# Nanobody Interactions with a Cyclic Nucleotide-Binding Domain

The target was a cyclic nucleotide-binding domain-containing protein from Planctomycetota. Its binding site combined β-strands, adjoining loops and a helical stretch near the C-terminus.

Target sequence: MLTRDFLRTVELFAPLSDKDADALIGIGREEIFQKGQVVFRERDPGAKLYLVLSGVVEIAKSGVSGAPAMSLARLGRGEILGEIAAFDGGPRSATAMAAVVQETRLFAWEMVDFNRYLAARPQAALIILSGLLKKLGTRLRKTSEAVQTLVRAL

Starting nanobody: EVQLVESGGGLVQPGGSLRLSCTTSTSIFRFLDVGWYRQAPGKQRELVASISDDGKTIYADSMKGRFTISRDNARNTVFLEMNNLTTEDTAVYYCNAFFGLLFDLGFDYWGQGTQVTVSS

The two are predicted to dock like this:
């Protein structure tokens, strides 16, 4: 069960008011996955946003022509997945799968409901969307630095 | 070409300890997430522990409290300290390093593995 206290530990949601946090909890559902079960597949529609409550989700891209899958991310407690495809309306760019023998528990929001929440709550929308923008900016900066480091090592 | 070199495996008695190391020469080590996986004979490979570029750790539940993952970016090395080992920990341990670019691109490297055998 997602609690307000847990939500406070998640950087993206920590600044929400109690009222906005409770409303966010109220529009989602817990989903439970066993090891090896797929949360979503590469190319599926990006219909949900997820928060990891416990366990581990592994994000992987399919190999070409039978090549092994390529690991892209490992996500544990308090981490968000599915945010890119959910917001840009595009297909899932990779497969998400429960990766550990214990239950993996996710909290899921349908994007229709999440967008309605944001539209109704401008303060919450500002907090969440600003946090996502910061997260993506940080990722882009790290990617740029890594690429530049590789180029300079030539 | 990135090479990951595991070391520190070997034979140990039940209740014993080992420290595994994973070292690489890549200039982008500080951006990589690094994980340890293991595969026992006849079993599927499973995650043991992972450490992100900024030091966030993830452990499989059965390893919690017994294993510790850490990194030393100055030496391009990730460690796995394994304590209170049992025969069920016998496996080949693999180091995996990856950098997920923006959405669906990345680099994914695997070591050759190091054998850990726990027996009396």
């Amino acid at each position: 069960m997602l609690t307000r206290d847990f939500l406070r530990t998640v950087e993206l949601f920590a600044p929400l008011s109690d009222k906005d946090a409770d409303a966010l909890i109220g529009i989602g559902r817990e989903e439970i996955f066993q090891k090896g079960q797929v949360v979503f597949r590469e190319r599926d529609p990006g219909a949900k946003l997820y928060l990891v409550l416990s366990g581990v989700v592994e994000i992987a891209k399919s190999g070409v022509s039978g090549a092994p899958a390529m690991s892209l991310a490992r996500l544990g407690r308090g981490e968000i997945l599915g945010e890119i495809a959910a917001f840009d309306g595009g297909p899932r760019s990779a497969t998400a799968m429960a990766a550990v023998v214990q239950e993996t528990r996710l909290f899921a929001w349908e994007m229709v409901d999440f967008n309605r929440y944001l539209a109704a709550r401008p303060q919450a929308a500002l907090i969440i969307l600003s946090g996502l923008l910061k997260k993506l900016g940080t990722r882009l900066r790290k990617t740029s630095e890594a690429v530049q480091t590789l180029v300079r090592a030539l | 070409e990135v090479q990951l070199v595991e070391s520190g495996g070997g034979l140990v008695q039940p209740g014993g300890s080992l420290r595994l190391s994973c070292t690489t020469s890549t200039s982008i080590f500080r951006f990589l997430d690094v994980g340890w996986y293991r595969q026992a004979p006849g079993k599927q490979r499973e995650l043991v522990a992972s450490i992100s570029d900024d030091g966030k750790t993830i452990y499989a539940d059965s390893m919690k409290g017994r294993f510790t993952i850490s990194r030393d970016n100055a030496r391009n090395t990730v460690f796995l300290e394994m304590n209170n080992l049992t025969t069920e920990d016998t496996a080949v341990y693999y180091c995996n390093a990856f950098f997920g670019l923006l959405f669906d691109l990345g680099f994914d490297y695997w070591g050759q593995g190091t054998q850990v055998t726990v027996s009396s």

Both chains are numbered sequentially, rather than by an antibody scheme. All structures and changes in binding came from computation, not experiment. Each design was a mutant of the best nanobody so far, termed the parent, and was compared with it.

## The helix edge and the central strand

The first design combined Ser27 to Tyr in CDR1 with Phe107 to Val in CDR3. Ser27 had grazed target Thr149, Leu150 and Ala153, and Phe107 had brushed Leu150. The pair was predicted to weaken binding greatly. No reliable pose emerged, and neither mutation could be blamed individually.

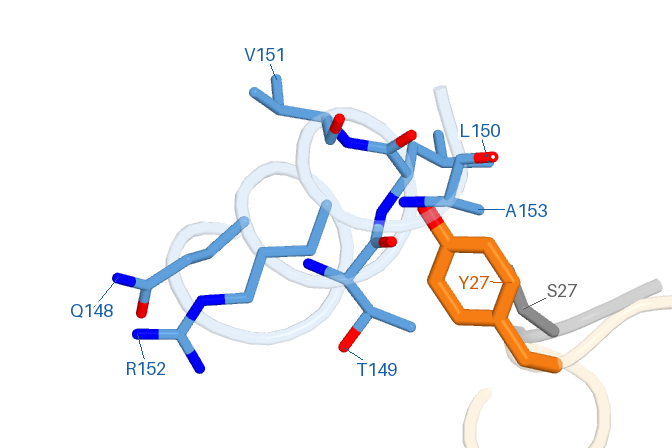
Ser27 to Tyr, overlaid on the parent's pose near target Thr149, Leu150 and Ala153, with the old side chain gray, the new one orange and target residues blue. In every panel, a dashed line is a polar contact in that particular model; the text counts only contacts that most of the models share.

Phe98 to Asn was paired with Asp108 to Met, both in CDR3. Phe98 had lain along the target strand from Ser71 to Arg74, and Asp108 against Met70. Binding was predicted to diminish. Met108 reached both Met70 and Ser71, but Asn98 only skimmed the strand, suggesting that a small polar side chain covered it poorly.

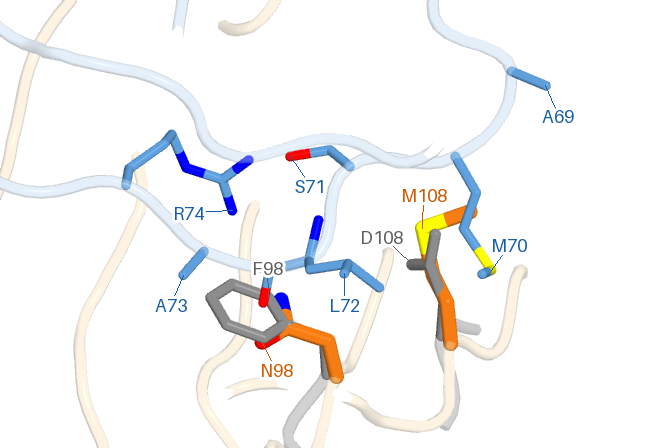
Phe98 to Asn and Asp108 to Met beside target Met70 through Arg74.

Another design altered the same strand contacts, combining Phe98 to Asn with Asp108 to Asn. This was predicted to be severely damaging, and the complex could not be modelled with confidence. Methionine at 108 may have offset some of the cost of Asn98 in a way asparagine could not.

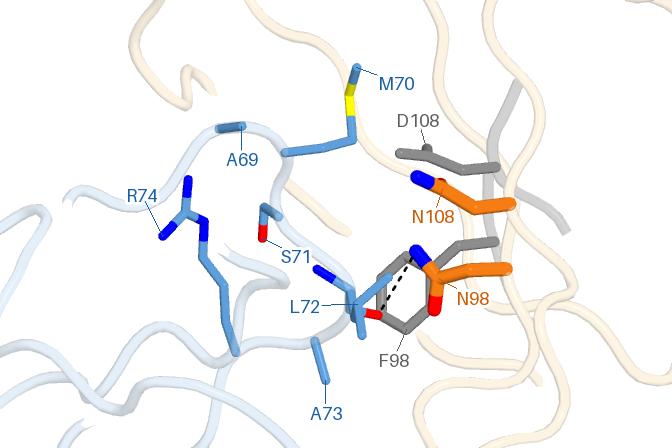
Phe98 to Asn and Asp108 to Asn near target Met70 through Arg74.

Phe31 to Tyr, at a CDR1 position resting on target Glu145 and Ala146, accompanied Phe98 to Met on the strand. Together they were predicted to be tolerated, with binding about unchanged, and the parent was retained. Tyr31 preserved the helix contacts and Met98 covered Ser71 to Ala73, although packing was lost at target Arg74, Thr143 and Met70. Both replacements probably supplied enough nonpolar surface to substitute for phenylalanine.

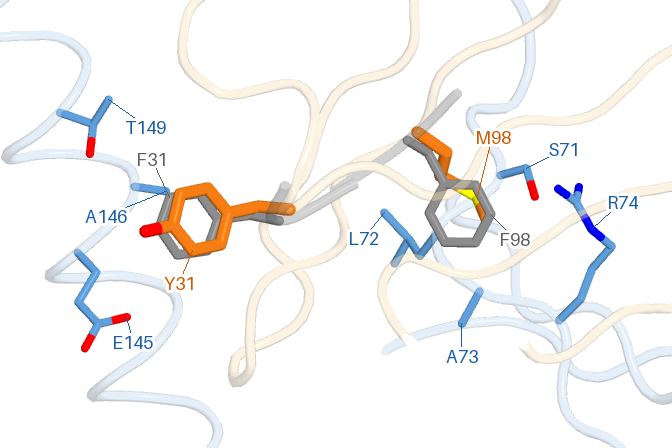
Phe31 to Tyr and Phe98 to Met with target Glu145, Ala146 and Ser71 through Arg74.

Phe31 to Asn changed the same helix contact, alongside Leu105 to Arg at a CDR3 position that had lightly touched target Leu72. A steep weakening of binding was predicted. No dependable pose was obtained, and replacing either hydrophobic side chain with a polar one could have been responsible.

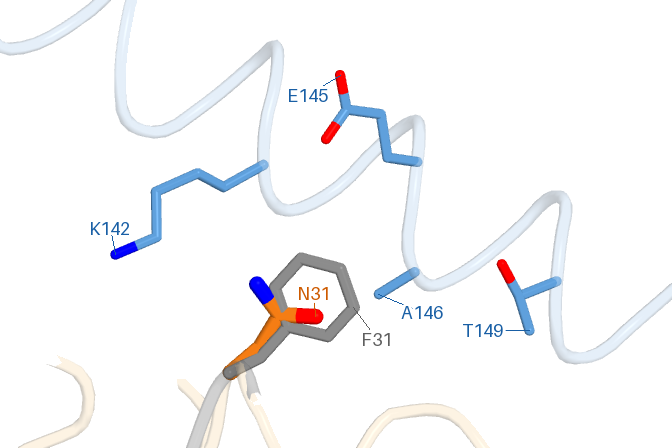
Phe31 to Asn beside target Lys142, Glu145, Ala146 and Thr149.

## Charged partners and the helix face

Asp104 to Asn was tested alone. This CDR3 aspartate had formed a salt bridge with target Lys61 and contacted Ser93. The mutation was predicted to diminish binding sharply, leaving no credible pose. Because asparagine is similar in size but neutral, the negative charge appeared to be essential.

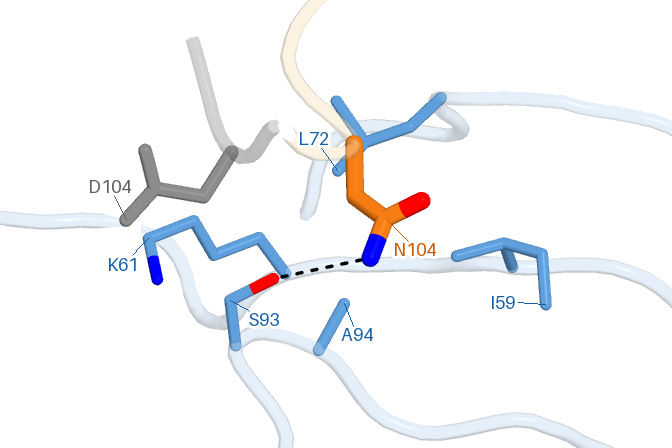
Asp104 to Asn near target Lys61 and Ser93.

Lys56 to Arg in CDR2 was combined with Phe99 to Ile in CDR3. Lys56 had paired with target Glu79, while Phe99 had rested on Thr143 and Ala146. This design was predicted to strengthen binding and became the parent. Arg56 kept the salt bridge and added a hydrogen bond to the backbone of target Arg74, while Ile99 packed against Lys142. Nanobody Ser50 gained a hydrogen bond to Arg74, Leu101 reached Lys142, and Gly100 exchanged its bond to target Arg139 for a backbone-to-backbone bond with Leu72. Arginine's additional hydrogen-bond donors or a reseated CDR3 could explain the gain.

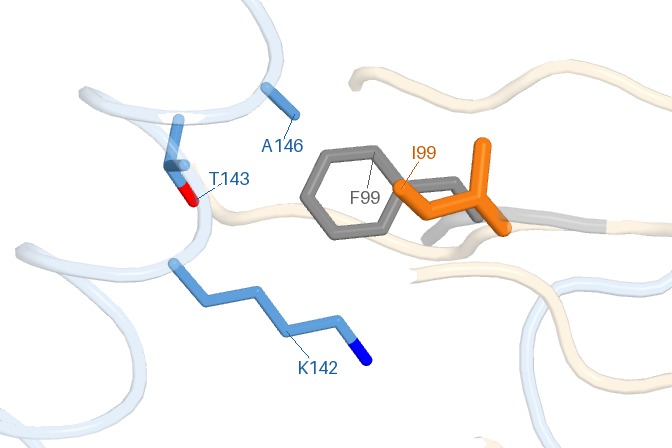
Phe99 to Ile beside target Lys142, Thr143 and Ala146.

Leu101 to Ala was joined by Asp108 to Asn. Leu101 had covered target Lys142, Thr143 and Ala146, and Asp108 had touched Met70 and hydrogen-bonded to the Ser71 backbone. The combination was predicted to be highly damaging. Asn108 retained those contacts, whereas Ala101 made only a backbone hydrogen bond to target Arg139. Ile99 shifted from Lys142 to Ala146, and Gly100 lost its strand bond. Reduced helix packing was a likely cause, though the lost charge at 108 may also have mattered.

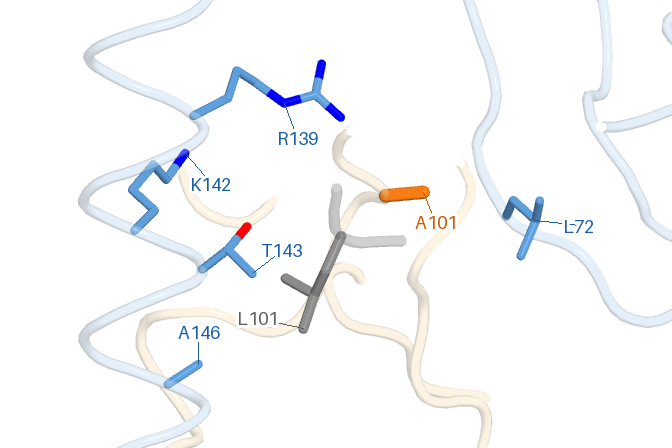
Leu101 to Ala with target Arg139, Lys142, Thr143 and Ala146.

## The CDR3 backbone and the surroundings of target Arg74

Phe98 to Thr, on the central strand, was made with Gly106 to Ile, where glycine had just reached target Met70 and Leu72. Binding was predicted to weaken drastically, and no pose could be trusted. Threonine may have covered too little of the strand, or isoleucine may have strained the loop.

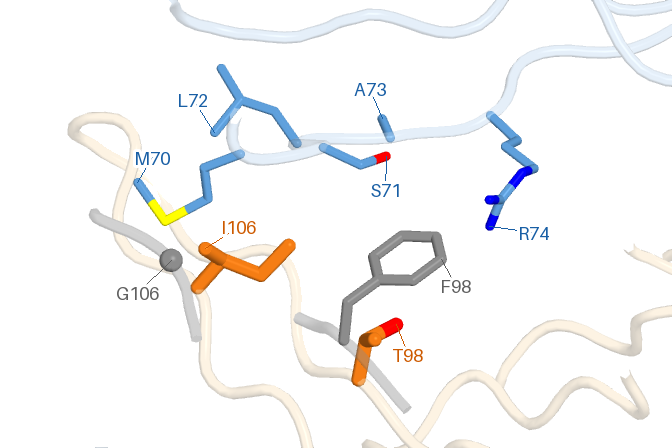
Phe98 to Thr and Gly106 to Ile along target Met70 through Arg74.

Gly106 to Pro probed that light contact alone. It was predicted to diminish binding substantially. Pro106 packed against target Met70, but Gly100 lost its bond to Leu72, and both Ile99 and Leu101 left Lys142. The loop probably needed a backbone conformation that glycine allowed and proline did not.

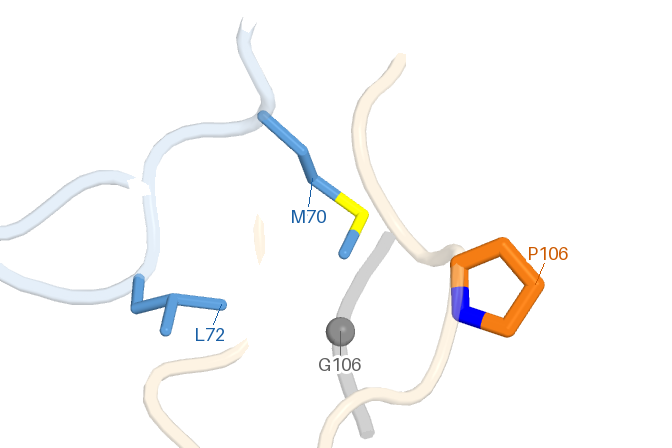
Gly106 to Pro beside target Met70 and Leu72.

Ser50 to Glu replaced a CDR2 residue that had hydrogen-bonded to target Arg74. The change was predicted to weaken binding, even though Glu50 packed against the arginine and formed a salt bridge. The contacts did not explain this, but the cost of stripping water from a carboxylate may have outweighed the attraction.

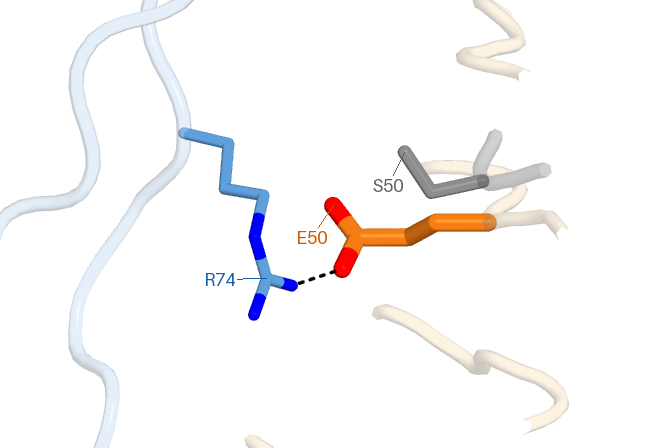
Ser50 to Glu next to target Arg74.

Gly100 to Lys was coupled with Phe107 to Leu. Gly100 had bonded to the backbone of target Leu72, and Phe107 had packed against Leu150 in this parent. The predicted effect on binding was very damaging, with no convincing pose. Lysine may have crowded the strand or been repelled by target Arg139, although the smaller residue at 107 could have contributed.

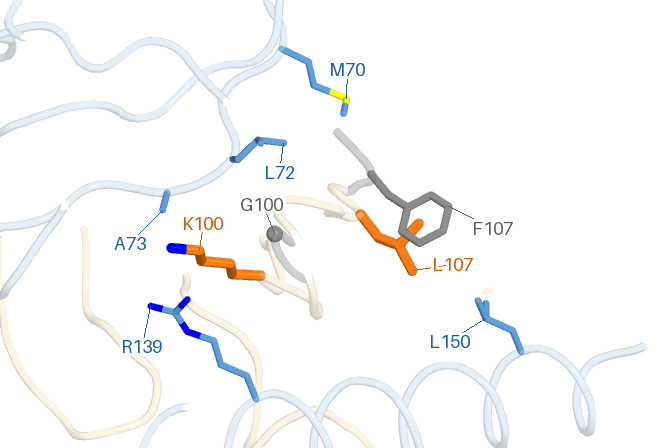
Gly100 to Lys and Phe107 to Leu with target Leu72, Arg139 and Leu150.

## Side-chain packing on helix and strand

Ile28 to Asn altered a CDR1 residue lying against target Thr149 and Leu150. Binding was predicted to diminish. Asn28 hydrogen-bonded to Thr149 but no longer packed on Leu150, and Gly100 lost its strand bond. The new polar contact apparently did not repay the lost hydrophobic one.

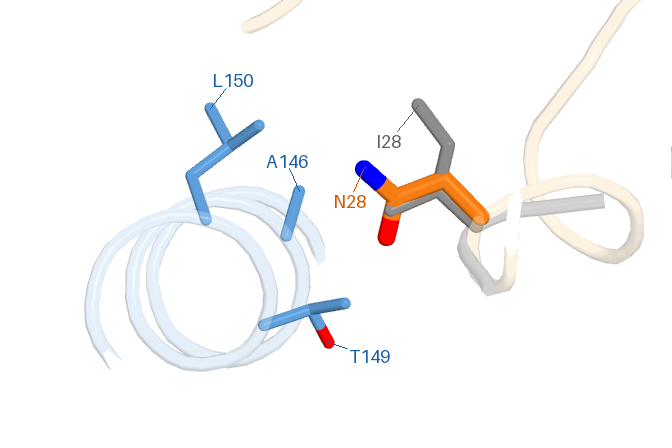
Ile28 to Asn near target Ala146, Thr149 and Leu150.

Phe98 to Leu changed the side chain spanning target Ser71 to Arg74. It was predicted to boost binding greatly and was carried into the parent. Leu98 covered the same stretch, while nanobody Asp33 gained a salt bridge and a backbone hydrogen bond with Arg74, and Arg30 bonded to target Thr149. Leu47 and Ser50 lost their respective packing and hydrogen bond with Arg74, and Ile58 left target Val56. The more compact leucine probably let Arg74 settle against Asp33 while keeping the strand covered.

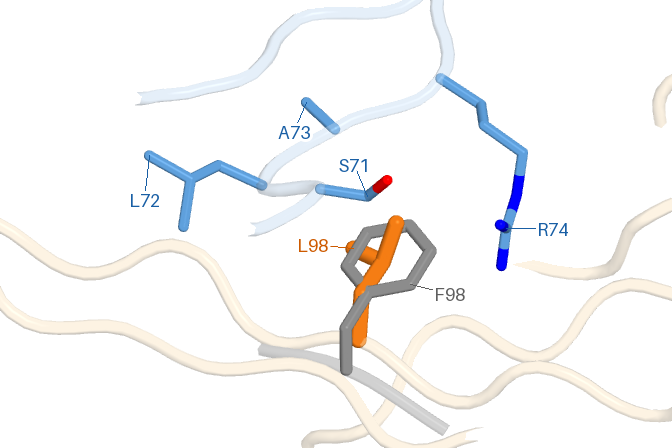
Phe98 to Leu along target Ser71 through Arg74.

Leu98 to Trp revisited this strand contact. The mutation was predicted to weaken binding considerably. Trp98 packed only against target Leu72 and Arg74, and the new Asp33 and Arg30 interactions disappeared, although Ile58 regained Val56 and Phe107 regained Leu150. The large indole ring was probably too bulky for the closer fit.

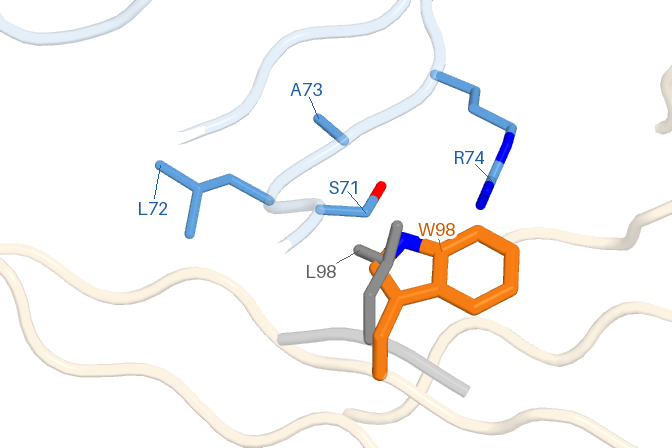
Leu98 to Trp along target Ser71 through Arg74.

## Requirements of the site

The best design carried Lys56 to Arg, Phe99 to Ile and Phe98 to Leu. It had a confidently modelled interface and was predicted to bind far more strongly than the starting nanobody.

Final nanobody: EVQLVESGGGLVQPGGSLRLSCTTSTSIFRFLDVGWYRQAPGKQRELVASISDDGRTIYADSMKGRFTISRDNARNTVFLEMNNLTTEDTAVYYCNALIGLLFDLGFDYWGQGTQVTVSS

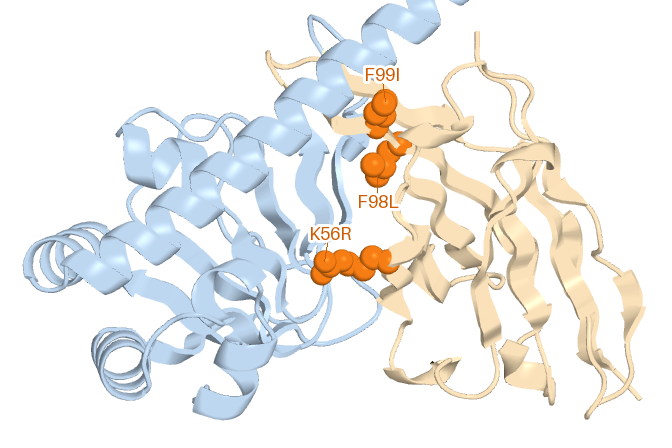
The whole final complex, with the target pale blue, the nanobody pale orange and side chains that differ from the start as orange spheres.

On the target strand, the predictions favored a medium-sized hydrophobic residue at nanobody position 98, with leucine best, and a Gly100 backbone able to bond with target Leu72. They favored nonpolar cover of the helix, supplied by nanobody Ile28, Phe31, Ile99 and Leu101 through Phe103, although only position 28 was tested alone.

Among the charged contacts, nanobody Asp104 opposite target Lys61 had the clearest support, while Asp33 paired with target Arg74 and Asp53 with Lys142. Arg56 was never tested separately from Ile99, and its salt bridge was absent from the final model.

The predictions argued against neutralizing Asp104, replacing the flexible Gly106, or placing small polar or very bulky residues at 98. They also disfavored Asn28 and Glu50, whose new polar interactions did not make up for what they displaced.